The target is the bacterial killer suppression protein HigA.

Target sequence: MKITIPDKKLKKLCEEPSVAQKKLGAKAAEKLKSRLADLSAAQAVTELVAGRPHPVQPNKLGKSFYQKFYNFEHLFALDLNGGLRLVFQADVEPLPLKADESLDWSKVNQICIVFVGDYHD

Starting nanobody: EVQLVESGGGVVQPGGSLRLSCAASGSTFIPEFMYWYRQAAGIERELIATINSKGNSYYVDSVKGRFTISRDNSENTMYLQMNSLRAEDTGLYYCAAFVYRGKKWYEYWGQGTLVTVSS

The two are predicted to dock like this:
Amino acid sequence: MKITIPDKKLKKLCEEPSVAQKKLGAKAAEKLKSRLADLSAAQAVTELVAGRPHPVQPNKLGKSFYQKFYNFEHLFALDLNGGLRLVFQADVEPLPLKADESLDWSKVNQICIVFVGDYHD
Amino acid sequence: EVQLVESGGGVVQPGGSLRLSCAASGSTFIPEFMYWYRQAAGIERELIATINSKGNSYYVDSVKGRFTISRDNSENTMYLQMNSLRAEDTGLYYCAAFVYRGKKWYEYWGQGTLVTVSS
């Protein structure tokens, strides 16, 4: 998939293994590398299997990230190590909505990484 | 509105098998992601398996290789095939779906089906 990482610090964390190891520890950095490889190789979000792929309640991150985005809708998470998660947002225009107004994740082929960390559940 | 109903629980001996079903009803819309949870007495409800609308699945280590999650979108039904059952698999099994739609977050839970593994 096409991956964008707007936050400069987050981009370094994702792209530089030494930064990831220093900040997250060796196990979580290894998981982060594996998750990013999976994201790059997948044609859509629904191809993801590793890391307990799951949607995230909107605004669960909002207390920490409210200023960076107008809203945190259509969030998706993959587990790393020790309760840490990689969180991304669908980055497709127009959003491929189903008739029930939920997102068709099988048509999401572009994503924006917005968070790596622990947000409690 | 989506309504989830589990069935297929029962009493089995160690090493036995059960197949659980979760029927999703009340809409033609199929949740993208569906989950099996279980809850033993006095313990928090734990995730055990996930499946998406494309059939891609994830398992926690404690059930991997013994349990198989599957899904029939034409019947709007999810299944959990449980093989090589152990006493520690005893508990109340729930299906779940979580969906963001229409600017709202929805959590759909079934009422659960009881699995008892005892000699």

All structures and binding outcomes here are computed, not measured.

Do N56A and Y100R make the complex less stable? The binder's Asn56, in CDR2, grazes HigA's Glu47 and Val49, while its Tyr100, in CDR3, rests against HigA's Pro58, Glu73 and His74 and hydrogen-bonds to Glu73. Yes, predicted stability falls. Arginine loses His74 and bonds to Glu73's backbone instead, and binder Lys103 loses its salt bridge to Glu73. The aromatic ring may fit better, though neither swap is isolated.

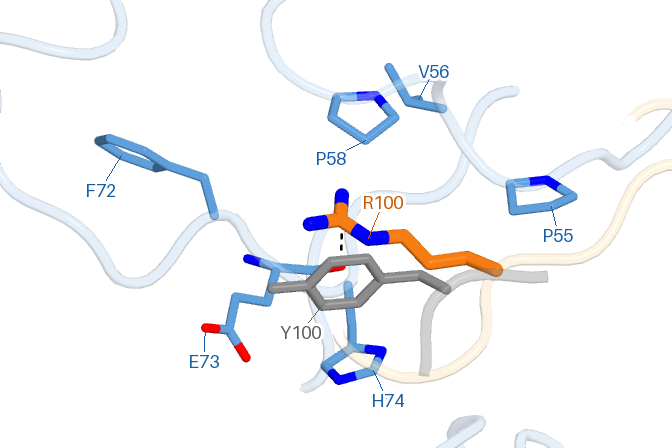
Y100R near HigA's Pro58, Glu73 and His74, with the old side chain gray, the new one orange and target residues blue. Each close-up shows one of several predicted models, with close polar atoms joined by dashes; the text follows the consensus of the predictions, so the two can differ.

Is a variant with E32D and Y100I the better binder? Besides the same tyrosine, it replaces CDR1's Glu32, which touches HigA's Thr46 and pairs with its Lys98, near its like-charged Asp104. No, it is predicted to be far worse. Aspartate keeps those contacts, but isoleucine trades HigA's Pro58 and Glu73 for Pro55 and Phe76, making it the likelier cause.

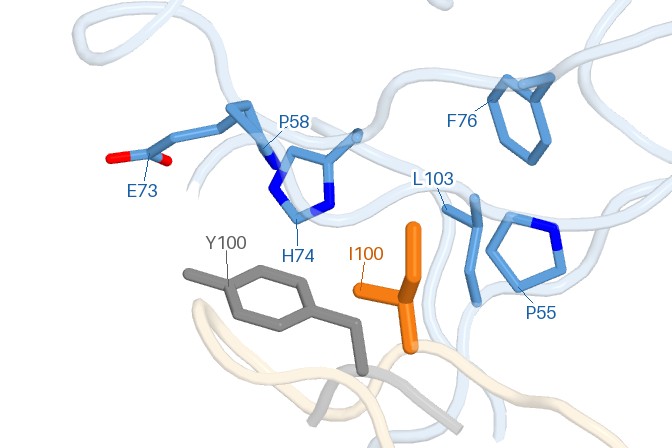
Y100I among HigA's Pro55, Pro58, Glu73 and Phe76.

What should we expect from S57L with W105L? CDR2's Ser57 brushes HigA's Val49, and CDR3's Trp105 lies along the target from Pro55 to Pro58. Binding is predicted to weaken. The binder's Leu57 adds little, its Leu105 misses Pro58, and its Tyr100 loses packing against Pro58 and Glu73. Tryptophan's broad ring probably covers this loop better.

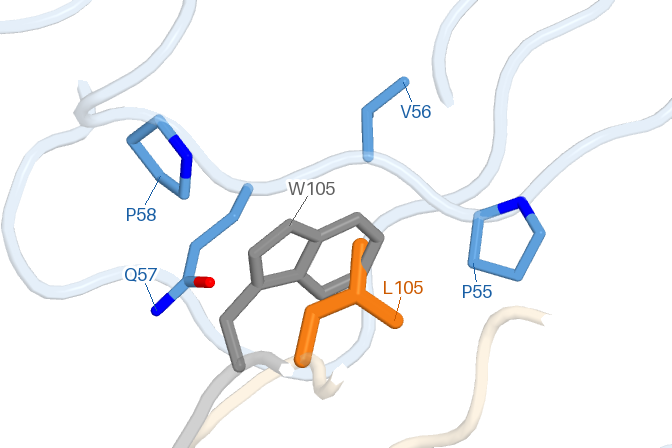
W105L beside HigA's Pro55, Val56, Gln57 and Pro58.

Does R101N loosen the association? CDR3's Arg101 leans on HigA's Asp100 and Ser102. Yes, the modelled complex is less stable. Asparagine keeps only Ser102, binder Tyr100 loses packing against HigA's Glu73 and His74, and binder Lys103 switches its salt bridge to HigA's Glu101. The cost may come from unsettling these neighbors.

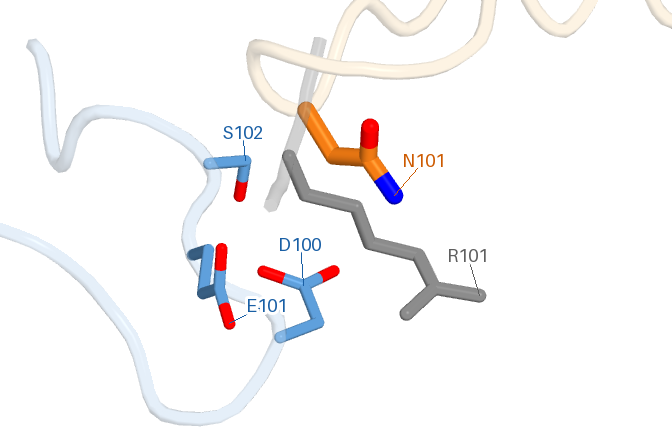
R101N beside HigA's Asp100, Glu101 and Ser102.

Do F29G and Y100I make a better binder? CDR1's Phe29 only skims HigA's Asp100, whereas binder Tyr100 sits against the target's Pro58, Glu73 and His74. No, the prediction is far worse. No reliable pose emerges, so contacts cannot explain it, although losing the tyrosine is again a suspect.

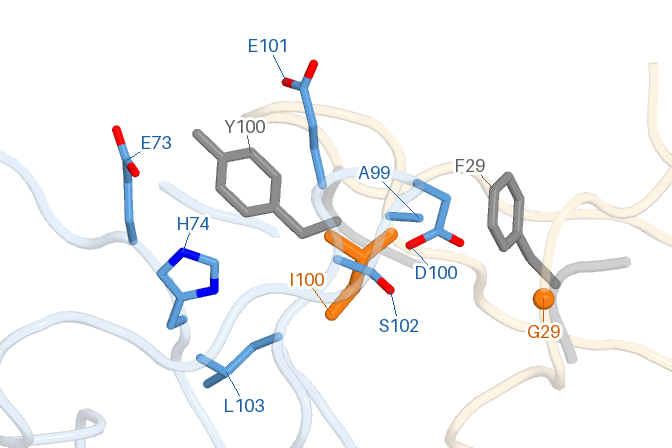
Y100I and F29G, laid onto the earlier design's pose, near HigA's Glu73, His74 and Asp100.

How should E32W with W105L fare? The binder gives up the glutamate paired with HigA's Lys98 and the tryptophan covering its Pro55 to Pro58. Binding is expected to be much weaker. The new Trp32 touches HigA's Thr46 and Asp104 to Ser106 but cannot form a salt bridge, and leucine reaches only Pro55 and Gln57. The added bulk apparently fails to repay those losses.

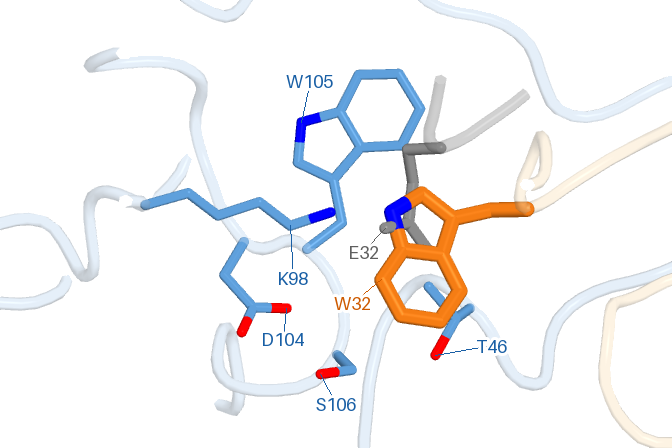
E32W near HigA's Thr46, Lys98, Asp104 and Trp105.

Does R101L destabilize the complex by removing the arginine that rests on HigA's Asp100 and Ser102? No, the association is predicted to become more stable, and this variant replaces the starting design as the incumbent. Leucine hardly touches either residue, and binder Lys103 loses its salt bridge. However, binder Tyr100 exchanges HigA's His74 for Pro55, Phe72 and a hydrogen bond to the Val56 backbone. Since asparagine did not help, the gain seems to come from reseating the tyrosine, not simply from removing a charge.

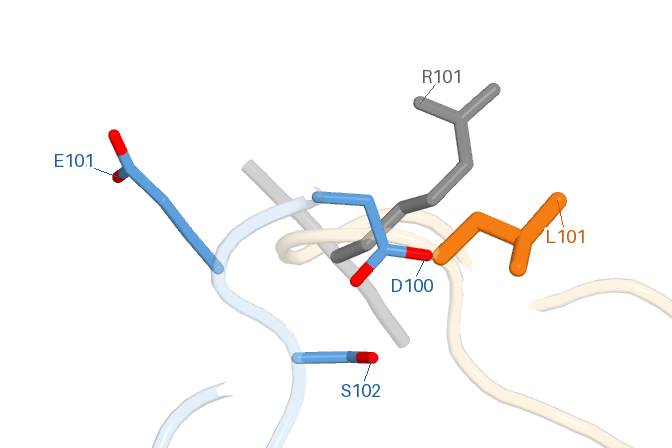
R101L beside HigA's Asp100, Glu101 and Ser102.

Is the binder better with G102Y and K103R added? In CDR3, Gly102 makes a backbone-to-backbone hydrogen bond with HigA's Asp100, and Lys103 touches HigA's Glu73. No, it is predicted to be far worse, with no dependable pose. The loop may need glycine's flexibility, but the swaps were not tested separately.

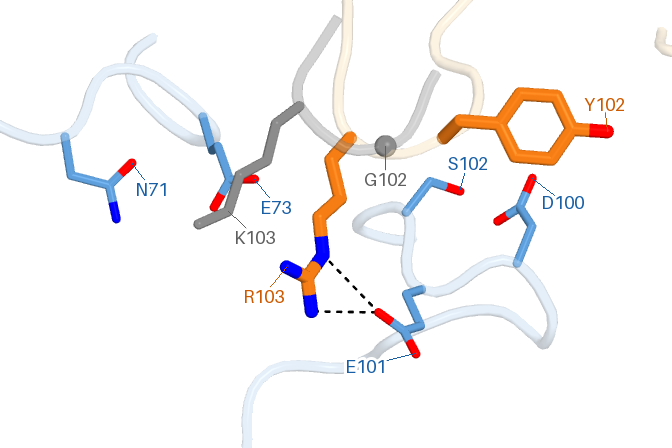
G102Y and K103R near HigA's Glu73 and Asp100.

What is the outlook for Y35V with Y58K? CDR1's Tyr35 lies against HigA's Arg52 and bonds to its Pro53 backbone, while CDR2's Tyr58 covers HigA's Val49 and Ala50. Predicted binding drops sharply, and the binder cannot be placed with confidence. Valine lacks tyrosine's reach and hydroxyl, and lysine probably suits a nonpolar patch poorly.

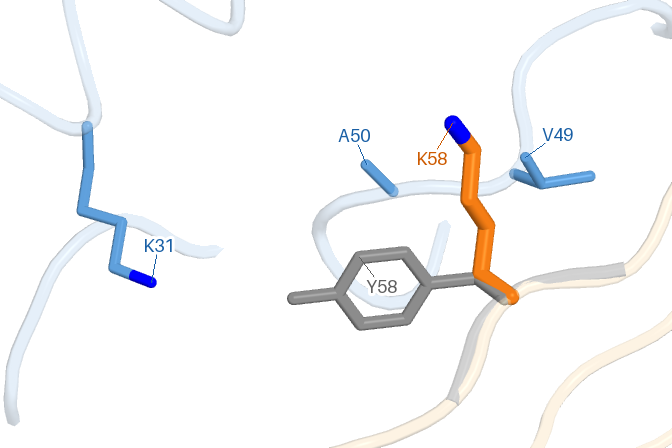
Y58K, laid onto the earlier design's pose, near HigA's Lys31, Val49 and Ala50.

Does Y100S alone weaken the association? The incumbent's Tyr100 contacts HigA's Pro55, Pro58, Phe72 and Glu73 and bonds to the Val56 backbone. Yes, computed stability falls greatly. Serine merely grazes HigA's Asp100 and Ser102, and the binder's Trp105 and Glu107 lose their hold on the target's Gln57. The tyrosine appears to anchor much of CDR3.

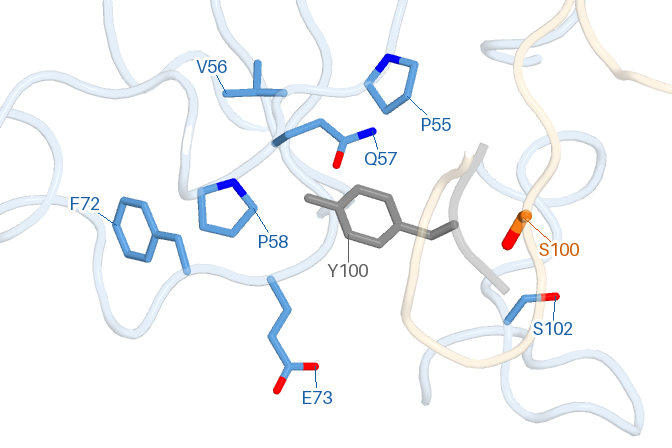
Y100S among HigA's Pro55, Val56, Pro58, Phe72 and Glu73.

Is F98A an improvement, given that CDR3's Phe98 has only glancing contact with HigA's Arg52 and Pro55? No, it is predicted to bind far worse. Alanine still brushes Pro55, but binder Tyr100 loses that proline and its bond to HigA's Val56. Phenylalanine plausibly braces the loop, which would make it important despite touching so little.

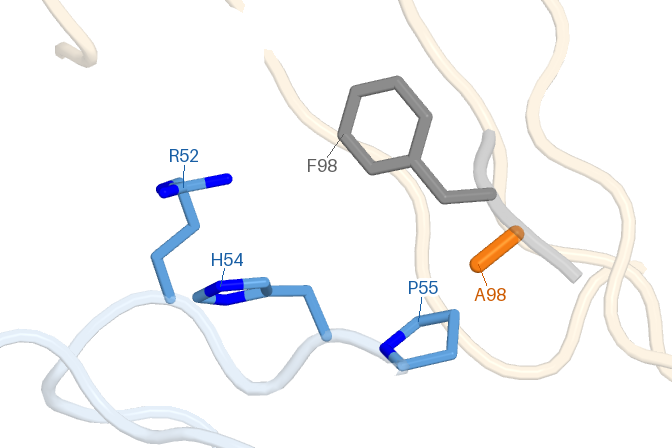
F98A near HigA's Arg52, His54 and Pro55.

How do N52Y and L101R compare with the incumbent? CDR2's Asn52 bonds to the backbone of HigA's Thr46 and Glu47 and touches Val49, while binder Leu101 skims the target's Asp100 and Ser102. Expected binding is much poorer. Arginine regains its old contacts, tyrosine bonds to HigA's Leu48 backbone instead, and binder Phe33 loses the target's Thr46 and Pro53. Undoing R101L probably costs something, and the bulky ring may also displace CDR1.

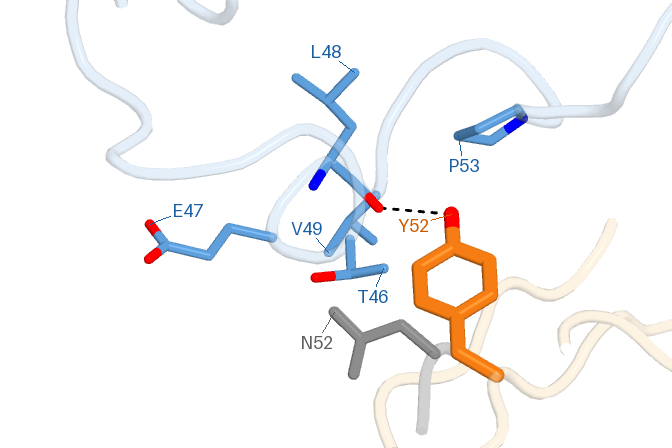
N52Y near HigA's Thr46, Glu47, Leu48 and Pro53.

Do Y35L and L101R make the complex less stable? They replace the tyrosine that holds HigA's Arg52 and Pro53, along with the binder's lightly engaged Leu101. Yes, it is predicted to be far less stable, and no trustworthy pose remains. Leucine cannot supply tyrosine's hydrogen bond, which may compound the cost of restoring arginine.

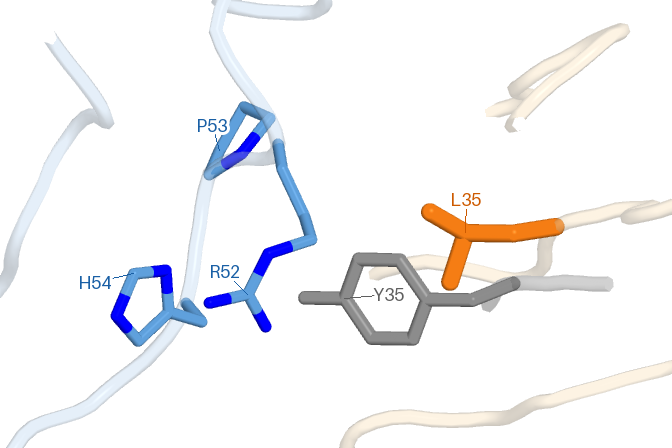
Y35L beside HigA's Arg52, Pro53 and His54.

Would Y35P with Y100K bind better? One tyrosine meets HigA's Arg52 and Pro53, and the other its Pro55, Pro58, Phe72 and Glu73. No, predicted binding is far worse, and the placement is uncertain. Both aromatic surfaces are gone, and proline may also distort the binder's backbone.

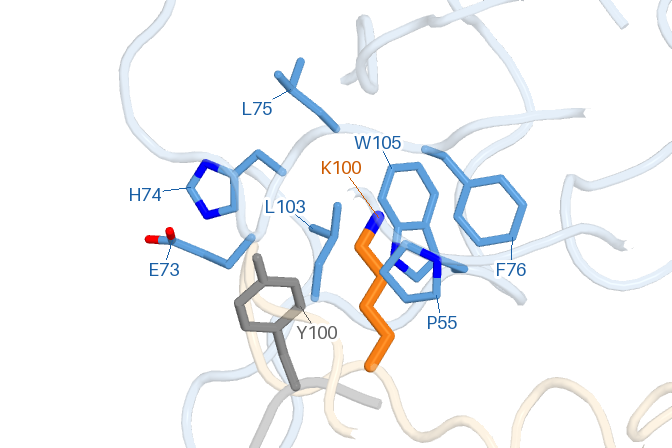
Y100K, laid onto the earlier design's pose, near HigA's Pro55, Glu73 and Phe76.

What should follow from N52H with V99T? Binder Asn52 bonds to the target backbone at Thr46 and Glu47, and CDR3's Val99 just reaches HigA's Pro55. Modelled binding is severely impaired, with no clear pose to inspect. Histidine may not reproduce asparagine's bonding geometry, though threonine could also contribute.

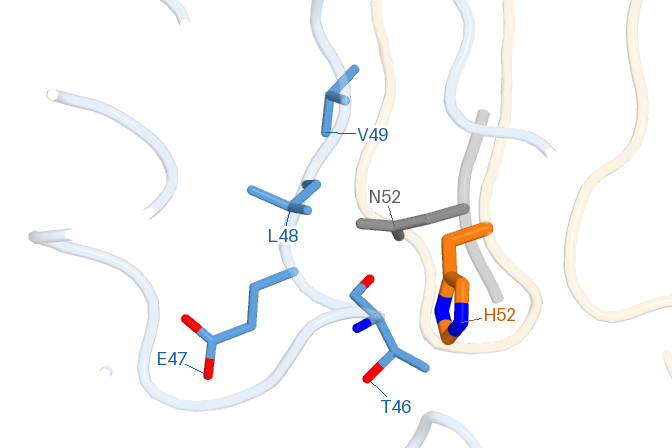
N52H beside HigA's Thr46, Glu47 and Val49.

Do E32Q and K103H destabilize the association? Binder Glu32 touches HigA's Thr46 near the acidic Asp104, and binder Lys103 rests on HigA's Glu73. Yes, predicted stability falls steeply, leaving no convincing pose. Histidine, mostly neutral, may be a poor partner for Glu73, but the two effects cannot be separated.

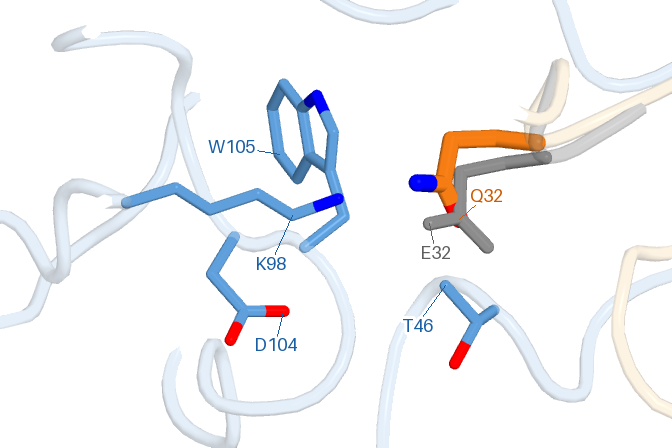
E32Q near HigA's Thr46, Lys98 and Asp104.

Is the variant with P31F and E32D the better binder? CDR1's Pro31 has no lasting target contact, and its neighbor Glu32 sits against HigA's Thr46, close to Asp104. Yes, it is predicted to be better, and both swaps join R101L in the incumbent. Phenylalanine makes no steady contact either, while aspartate keeps Thr46 and is no longer close to Asp104. Reduced repulsion or a reshaped loop could explain the gain, but neither swap can take sole credit, and E32D did not rescue Y100I earlier.

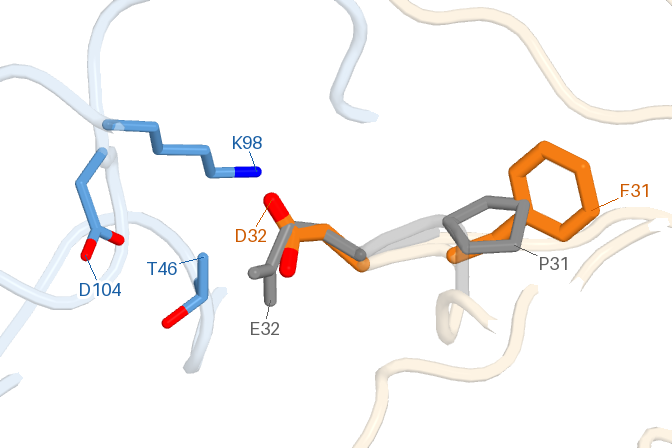
E32D and P31F with HigA's Thr46, Lys98 and Asp104.

What is expected of N52L, which replaces the asparagine bonded to HigA's Thr46 and Glu47 and resting on Val49? Predicted binding is far weaker, and no pose is reliable. Leucine is similar in size but its side chain cannot hydrogen-bond, suggesting that this position depends on the amide.

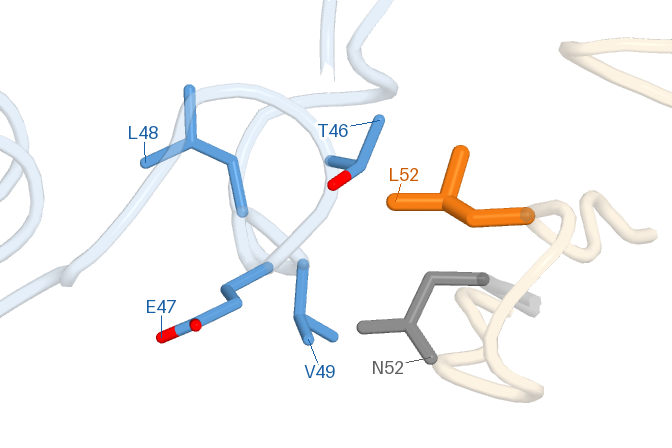
N52L beside HigA's Thr46, Glu47 and Val49.

The best design overall carries P31F, E32D and R101L, and is predicted to bind far better than the starting nanobody, with a confidently modelled interface.

Final sequence: EVQLVESGGGVVQPGGSLRLSCAASGSTFIFDFMYWYRQAAGIERELIATINSKGNSYYVDSVKGRFTISRDNSENTMYLQMNSLRAEDTGLYYCAAFVYLGKKWYEYWGQGTLVTVSS

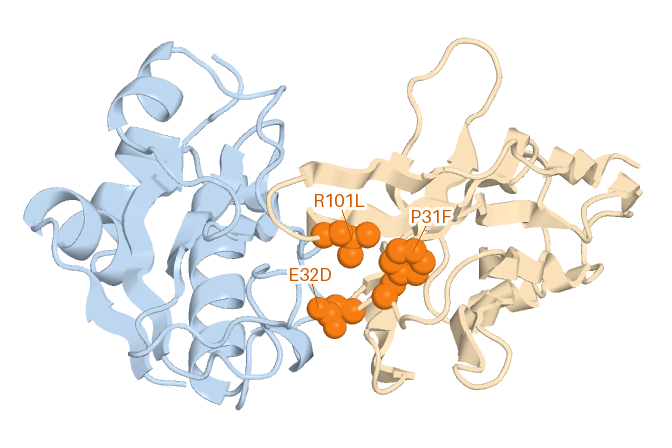
The final complex, with HigA pale blue, the binder pale orange and side chains that differ from the start as orange spheres.

The predictions favor a binder that covers HigA's loop from Val49 to Pro58 with aromatic rings and hydrogen-bonds to the target's backbone. The clearest evidence, from single swaps, supports the binder's Tyr100 against the target's prolines, Phe98 as its likely brace, and Asn52 as a compact amide for the backbone of HigA's Thr46 and Glu47. At binder position 101, leucine is favored over arginine or asparagine.

Paired swaps argue less directly for keeping the binder's Tyr35, Tyr58, Trp105 and Gly102, and for combining Phe31 with a short, acidic Asp32. In the final model, binder Lys54 and Lys103 also form salt bridges with HigA's Glu47 and Glu73, respectively. The predictions disfavor replacing the interface aromatics, putting a bulky or nonpolar side chain at binder position 52, and treating a residue as dispensable just because it makes little contact.